The target was the DUF5348 domain-containing protein from Psychrobacillus.

Target sequence: MIGLLTKNSQGRYAFYNGFYFKTGDAIEIKLDYYHWVQTIIKQKDEDYYLKDFPNLKIEGLTARKVV

Starting nanobody binder, numbered sequentially along the chain: QVQLVESGGGSVQAGGSLRLSCAASGRIDSRGYMAWFRQAPGKERENVAVIFVGNDSTYYAESVKGRFTISRDNAKNTVYLQMNSLKPEDTAVYYCAAQNRPGGDGDYGGGTTYWGQGTQVTVSS

Co-folded model of the target and the binder:
């Protein structure tokens, strides 16, 4: 499952089809057009961040679900 | 399996330079990457730079762009981090990392990340 991440009405980052990531989920993201990196989505206070890329904006990233 | 050994850490004054090296034992998949991360006291570990094995494209954290350069010597299976214009806020333990096989089509059971032991970088004002 691959898509662009946007924050849904509940404040979670989700795909267009409604699948959303929970705190602690493994996630793969693209840092360029060609390559995937795996990290973990985490929460601090009421906002989400990527464990290995805490300053990377999540909105609009291409991501895929880790099975 | 991949083992990573960092070297080149030390103490420098602000404005100085250091070059970190990381030798890898074992193969990094052409769809994988090598990278540098750092962890300052009381902070979570954060990515500093990534180099992708397949095409040597790079990614840098915003805080180091223009000052740090990641590079790779495929023949030596080694990744480097050239750190210029160092600031006290760059003080951290620097870790080499490699991630095999996040790639291909569809959903995957993810890639494996290997970590080195870390090397201390201290930048004094």
């Amino acid at each position: 499952m691959i898509g662009l991440l946007t924050k849904n009405s509940q404040g979670r980052y989700a795909f267009y089809n409604g699948f959303y990531f929970k705190t602690g989920d493994a996630i793969e993201i693209k840092l360029d057009y060609y390559h995937w990196v795996q990290t973990i989505i985490k929460q601090k206070d009421e906002d989400y961040y990527l464990k290995d890329f805490p300053n990377l904006k999540i909105e609009g990233l291409t991501a895929r679900k880790v099975v | 399996q991949v083992q990573l050994v960092e070297s080149g850490g030390g103490s420098v004054q602000a404005g100085g330079s250091l070059r970190l090296s990381c030798a890898a034992s074992g193969r990094i998949d052409s769809r994988g990457y090598m990278a540098w991360f750092r962890q300052a006291p009381g902070k979570e570990r954060e990515n500093v730079a990534v180099i992708f094995v397949g095409n040597d494209s790079t990614y840098y954290a915003e805080s180091v762009k223009g000052r740090f350069t990641i590079s790779r010597d495929n023949a030596k299976n080694t990744v480097y981090l050239q750190m210029n214009s160092l600031k006290p806020e760059d003080t951290a333990v620097y870790y080499c990392a490699a991630q095999n096989r996040p790639g291909g089509d569809g959903d995957y059971g993810g890639g494996t990340t290997y970590w080195g032991q870390g090397t201390q970088v201290t930048v004094s004002s």

All structures were computed, and every binding outcome was predicted from them rather than measured.

If tested, the mutation of binder glycine 110 to methionine was expected to come out about level with the starting design, the first reference. In CDR3, Gly110 had grazed target Glu28 and Gln38. The methionine lay against target Ala26, but a backbone hydrogen bond from binder Gly106 to target Arg64 disappeared, perhaps offsetting the gain. The mutation was not kept.

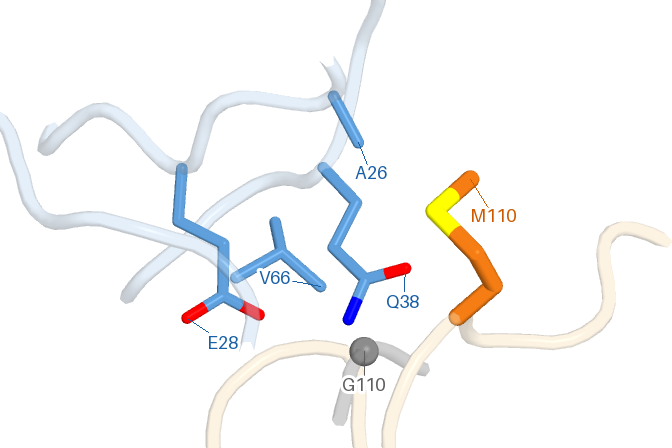
Glycine 110 to methionine, with the old residue in gray, the new in orange, and target Ala26, Glu28, Gln38 and Val66 in blue. Dashes in these pictures mark polar contacts in a single prediction; some don't hold up in repeat predictions, and the text doesn't count them.

The variant combining tyrosine 59 to phenylalanine and glutamine 99 to asparagine was a stronger predicted binder than the reference. In CDR2, Phe59 kept the tyrosine's contacts with target Leu31 and Phe53 and added Leu56, a hydrophobic patch that may suit a ring without a hydroxyl. In CDR3, the shorter Asn99 lost a hydrogen bond to the backbone of target Gln38. Elsewhere, binder Ser57 and Tyr108 gained packing against target Asp32 and Val67 respectively, while binder Gly106 lost its bond to target Arg64. Neither mutation could be credited alone, and both entered the new reference.

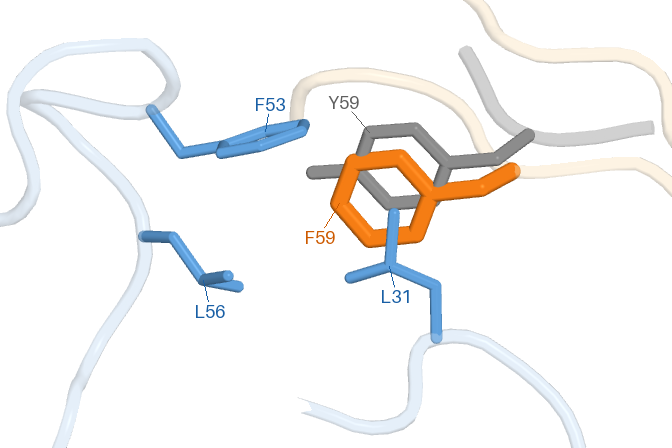
Tyrosine 59 to phenylalanine, beside target Leu31, Phe53 and Leu56.

When valine 50 to threonine and serine 57 to glycine were introduced into CDR2, the predicted complex was far weaker. Val50 had lightly touched target Leu31 and Phe53, and Ser57 had hydrogen-bonded to target Asp32. The variant could not be placed reliably on the target. Adding a hydroxyl near hydrophobic residues and removing one from beside a carboxylate were both plausible costs.

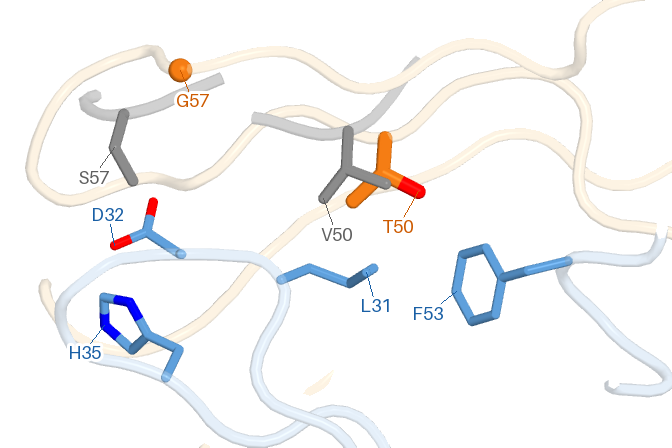
Valine 50 to threonine and serine 57 to glycine, with target Leu31, Asp32, His35 and Phe53.

Aspartate 107 to leucine appeared inconsequential for predicted binding and was not kept. The backbone of this CDR3 residue had hydrogen-bonded to target Arg64, whereas the leucine made no lasting contact, suggesting that the bond contributed little.

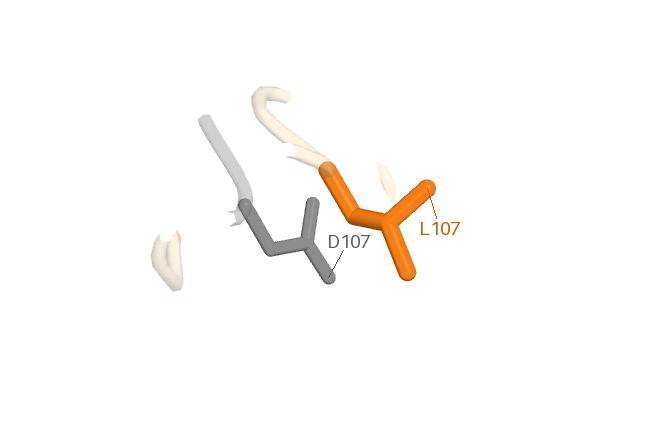
Aspartate 107 to leucine, with no target residue near enough to be drawn.

With valine 50 to threonine and phenylalanine 52 to threonine, the binder was predicted to rank far below the reference. The ring of Phe52, in CDR2, had rested against target Leu31, Asp32, His35 and Val37. No dependable binding arrangement emerged. A small polar residue probably could not cover that surface, although Thr50 may also have contributed.

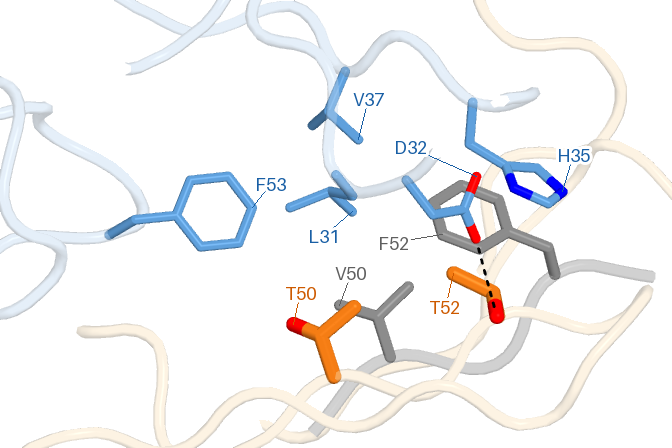
Valine 50 and phenylalanine 52 each to threonine, with target Leu31, Asp32, His35, Val37 and Phe53.

Next came phenylalanine 52 to leucine with phenylalanine 59 to tyrosine. Relative to the reference, computed affinity was greatly lowered, and the binder's placement was uncertain. Leucine remained hydrophobic but lacked the flat face that had met target His35 and Val37, while tyrosine returned a hydroxyl to the position beside target Leu56. Either could have mattered.

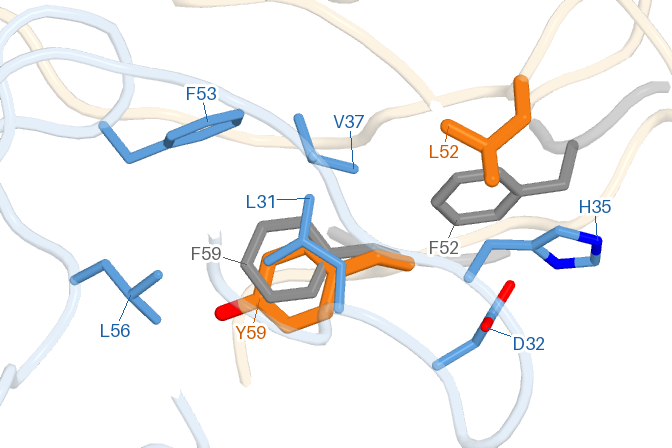
Phenylalanine 52 to leucine and phenylalanine 59 to tyrosine, with target Leu31, His35, Val37, Phe53 and Leu56.

If tested alone, phenylalanine 59 to isoleucine was expected to finish far behind the reference. No trustworthy complex was obtained, but hydrophobicity by itself seemed insufficient. The shorter, branched side chain probably could not span target Leu31, Phe53 and Leu56 as the ring had.

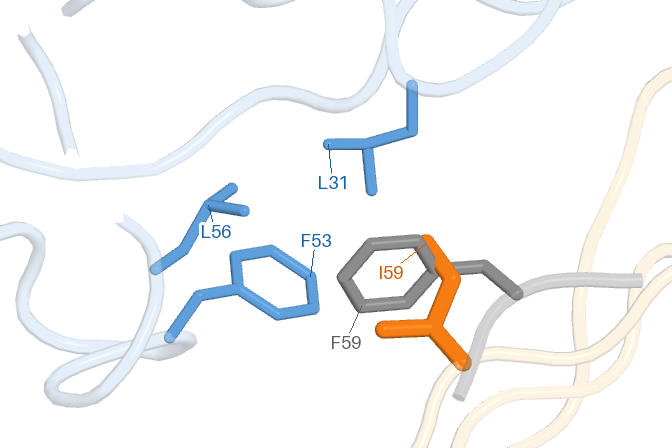
Phenylalanine 59 to isoleucine, beside target Leu31, Phe53 and Leu56.

The variant carrying tyrosine 33 to glycine and phenylalanine 59 to leucine was a weaker predicted binder than the reference, with no well-defined position on the target. It removed the CDR1 ring that had lain against target Val37 and the CDR2 ring on the target's Leu31, Phe53 and Leu56 patch. Lost packing at either site could have explained the decline.

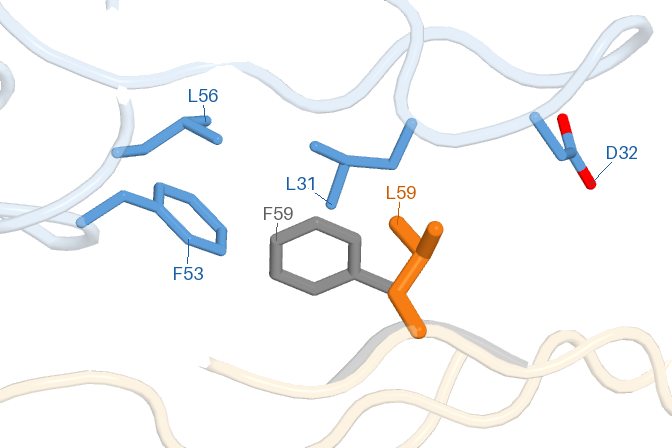
Phenylalanine 59 to leucine, overlaid on the earlier design's pose, with target Leu31, Asp32, Phe53 and Leu56.

When phenylalanine 52 to glycine and asparagine 55 to tyrosine were introduced, the modelled complex was much weaker and its geometry unresolved. Asn55, in CDR2, had only skimmed target Asp32, Tyr34 and His35. A ring at that peripheral position apparently could not replace the broad contact of binder Phe52, and may have been unfavorable itself.

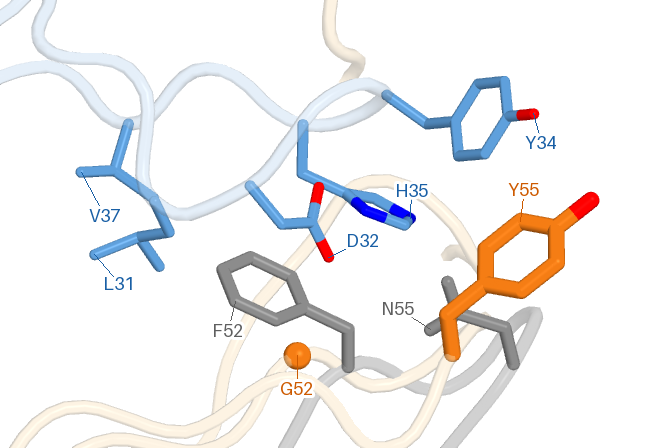
Phenylalanine 52 to glycine and asparagine 55 to tyrosine, with target Leu31, Asp32, Tyr34, His35 and Val37.

Serine 30 to asparagine together with serine 57 to asparagine appeared detrimental to predicted binding. Ser30, in CDR1, had just reached target His35, while Ser57 had both packed against and hydrogen-bonded to target Asp32. A bulkier amide may have fitted poorly beside that carboxylate, but the model was too uncertain to show the new contacts.

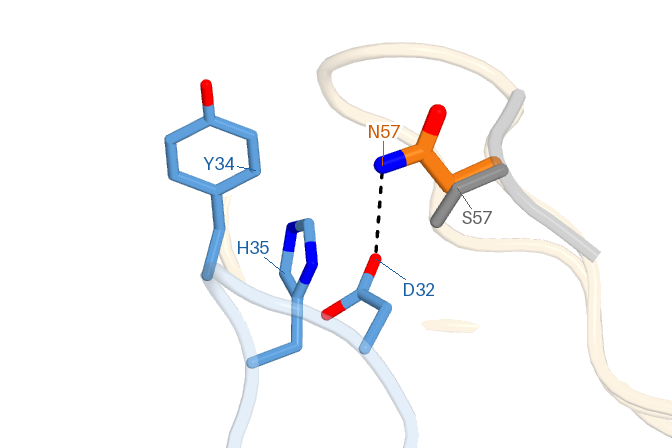
Serine 57 to asparagine, near target Asp32, Tyr34 and His35.

With valine 50 to leucine, the binder was predicted to rank above the reference, and it became the new one. Leu50 brushed target Val37 as well as Leu31 and Phe53, so the longer side chain may have filled this hydrophobic space better. The contacts did not fully explain the gain, since all were light and others were lost: the packing of binder Glu44 against target Tyr49, and hydrogen bonds from binder Glu46 and Gly110 to target Asn55 and Gln38 respectively.

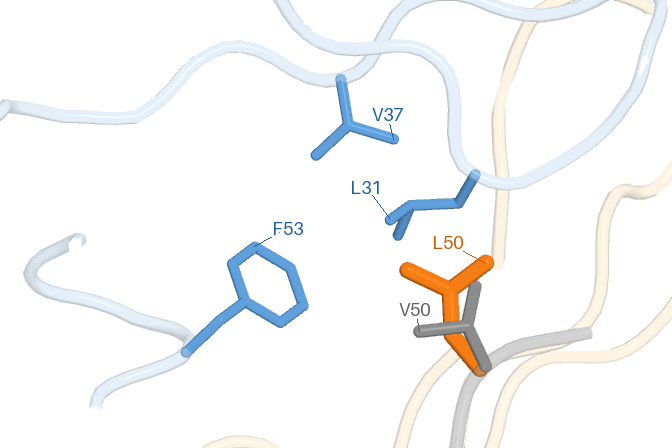
Valine 50 to leucine, beside target Leu31, Val37 and Phe53.

The next variant paired arginine 101 to tryptophan with glycine 111 to alanine, both in CDR3. Relative to the reference, its predicted affinity was lowered. Arg101 had formed a salt bridge with target Glu28, despite lying near the similarly charged target Arg64. Trp101 instead lay against target Glu28 and Trp36, which here may not have repaid the lost bridge. Binder position 111 had no stable contact before or after, though alanine could have restricted the loop, and binder Asp107 lost its backbone bond to target Arg64.

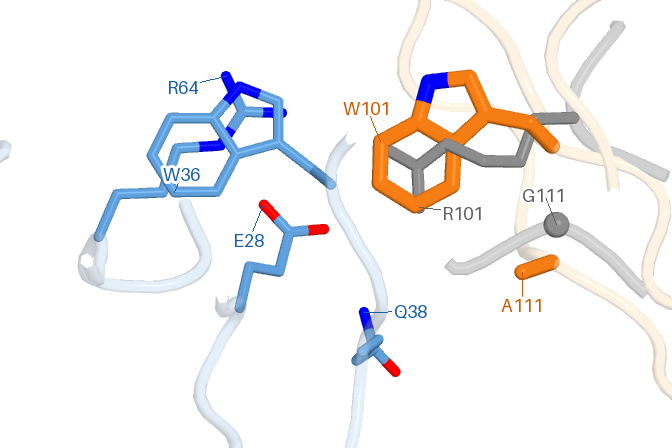
Arginine 101 to tryptophan and glycine 111 to alanine, with target Glu28, Trp36, Gln38 and Arg64.

If tested, arginine 101 to isoleucine was expected to fall behind the reference. The salt bridge to target Glu28 vanished, and isoleucine found no consistent partner. This suggested that the bridge was worth more than any relief from repulsion by target Arg64.

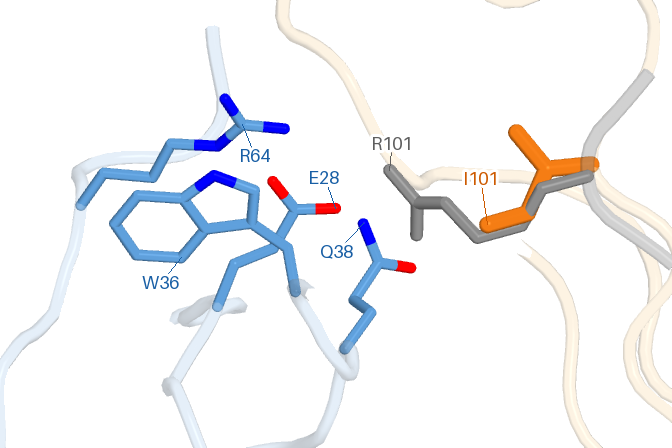
Arginine 101 to isoleucine, with target Glu28, Trp36, Gln38 and Arg64.

The variant with arginine 101 to tryptophan and tyrosine 108 to arginine was a weaker computed binder than the reference. Trp101 gave up the salt bridge for only glancing contact with target Glu28, Trp36 and Arg64. Tyr108, also in CDR3, had rested on target Arg64 and Val67. Arginine kept only the Arg64 packing and brought two positive charges together, a possible further cost.

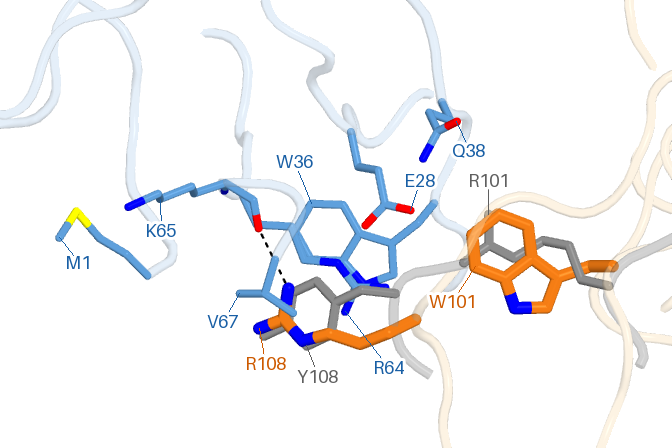
Arginine 101 to tryptophan and tyrosine 108 to arginine, with target Glu28, Trp36, Gln38, Arg64 and Val67.

When serine 30 to asparagine and tyrosine 108 to arginine were introduced, the predicted complex was weaker. Asn30 grazed target His35 much as serine had, whereas Arg108 scarcely reached target Arg64 and Val67. Loss of the tyrosine's packing seemed the likelier cause, although neither mutation was tried alone.

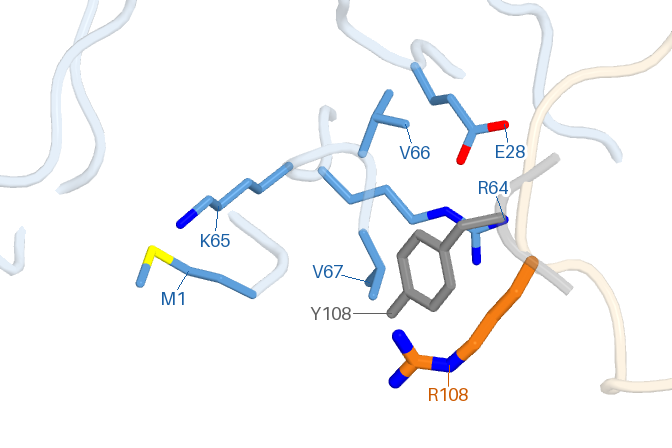
Tyrosine 108 to arginine, with target Met1, Glu28, Arg64, Lys65, Val66 and Val67.

Asparagine 99 to glutamine together with arginine 101 to tryptophan appeared beneficial to predicted binding, and both were carried into a new reference. Unlike the asparagine, Gln99 packed against target Gln38 and hydrogen-bonded to its backbone. In place of the salt bridge, Trp101 covered target Glu28, Trp36 and Gln38 and hydrogen-bonded to the backbone of target Trp36.

Binder Leu50, Asn55 and Asp105 also gained packing against target Phe53, His35 and Trp36 respectively, while binder Ser57 lost its packing and Asp107 its backbone bond. Trp101 had been less engaged in both variants that retained Asn99, so the longer glutamine may have helped seat the ring, though each of those variants carried another mutation.

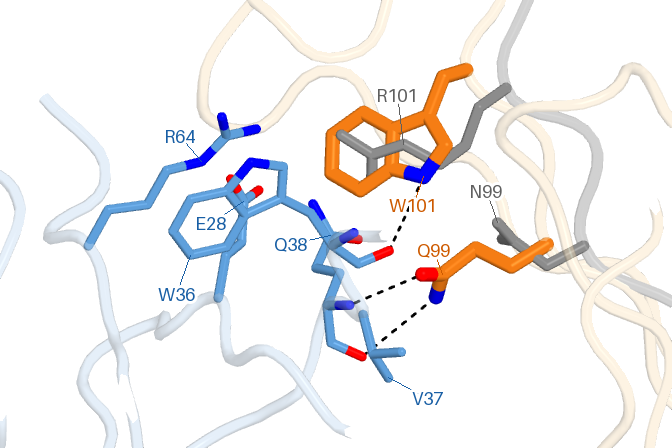
Asparagine 99 to glutamine and arginine 101 to tryptophan, with target Glu28, Trp36, Val37, Gln38 and Arg64.

With phenylalanine 59 to tyrosine and aspartate 105 to serine, the binder was predicted to rank below the reference. Tyr59 still met target Leu31, Phe53 and Leu56. In CDR3, Ser105 kept the backbone hydrogen bond to target Arg64 but lost the aspartate's packing against target Trp36. That loss, or a hydroxyl at the hydrophobic patch, could have been responsible.

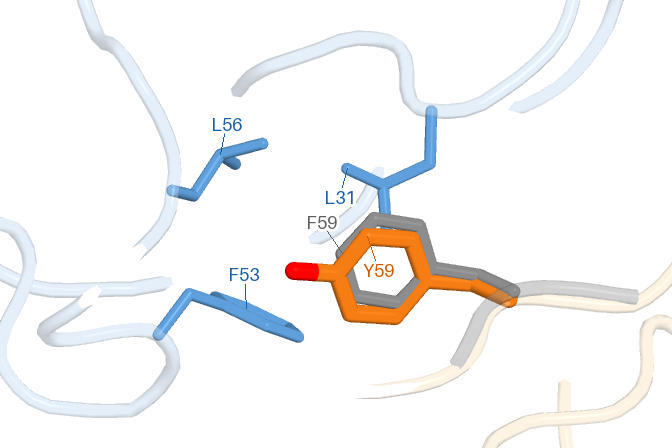
Phenylalanine 59 to tyrosine, beside target Leu31, Phe53 and Leu56.

The best design overall carried valine 50 to leucine, tyrosine 59 to phenylalanine and arginine 101 to tryptophan, with the original Gln99 restored. It was predicted to bind far better than the start, and its interface was modelled with moderate confidence.

Final sequence: QVQLVESGGGSVQAGGSLRLSCAASGRIDSRGYMAWFRQAPGKERENVALIFVGNDSTFYAESVKGRFTISRDNAKNTVYLQMNSLKPEDTAVYYCAAQNWPGGDGDYGGGTTYWGQGTQVTVSS

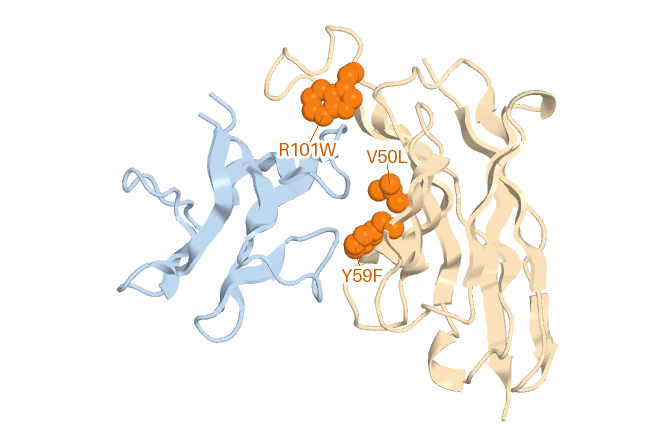
The whole final complex, with the target in pale blue, the binder in pale orange and the side chains that differ from the start as orange spheres.

The predictions favored a binder whose CDR2 covered the hydrophobic surface at target Leu31, Val37, Phe53 and Leu56, with phenylalanines at 52 and 59 and leucine at 50. Beside these, binder Ser57 supplied a small hydrogen-bond donor for target Asp32, and binder Tyr33 a ring against target Val37. In CDR3, they favored Gln99 and Trp101 together, each bonding to the target's backbone, with Asp105 against target Trp36 and Tyr108 against target Ile2 and Arg64. Binder framework residues Phe37, Glu44, Glu46 and Asn47 also made contacts but were never varied.

Single mutations argued against isoleucine at binder position 59 or 101. Less directly, paired mutations argued against shrinking binder Phe52, removing the ring of Tyr33, replacing Ser57, making position 50 polar, or placing a positive charge at 108 beside target Arg64.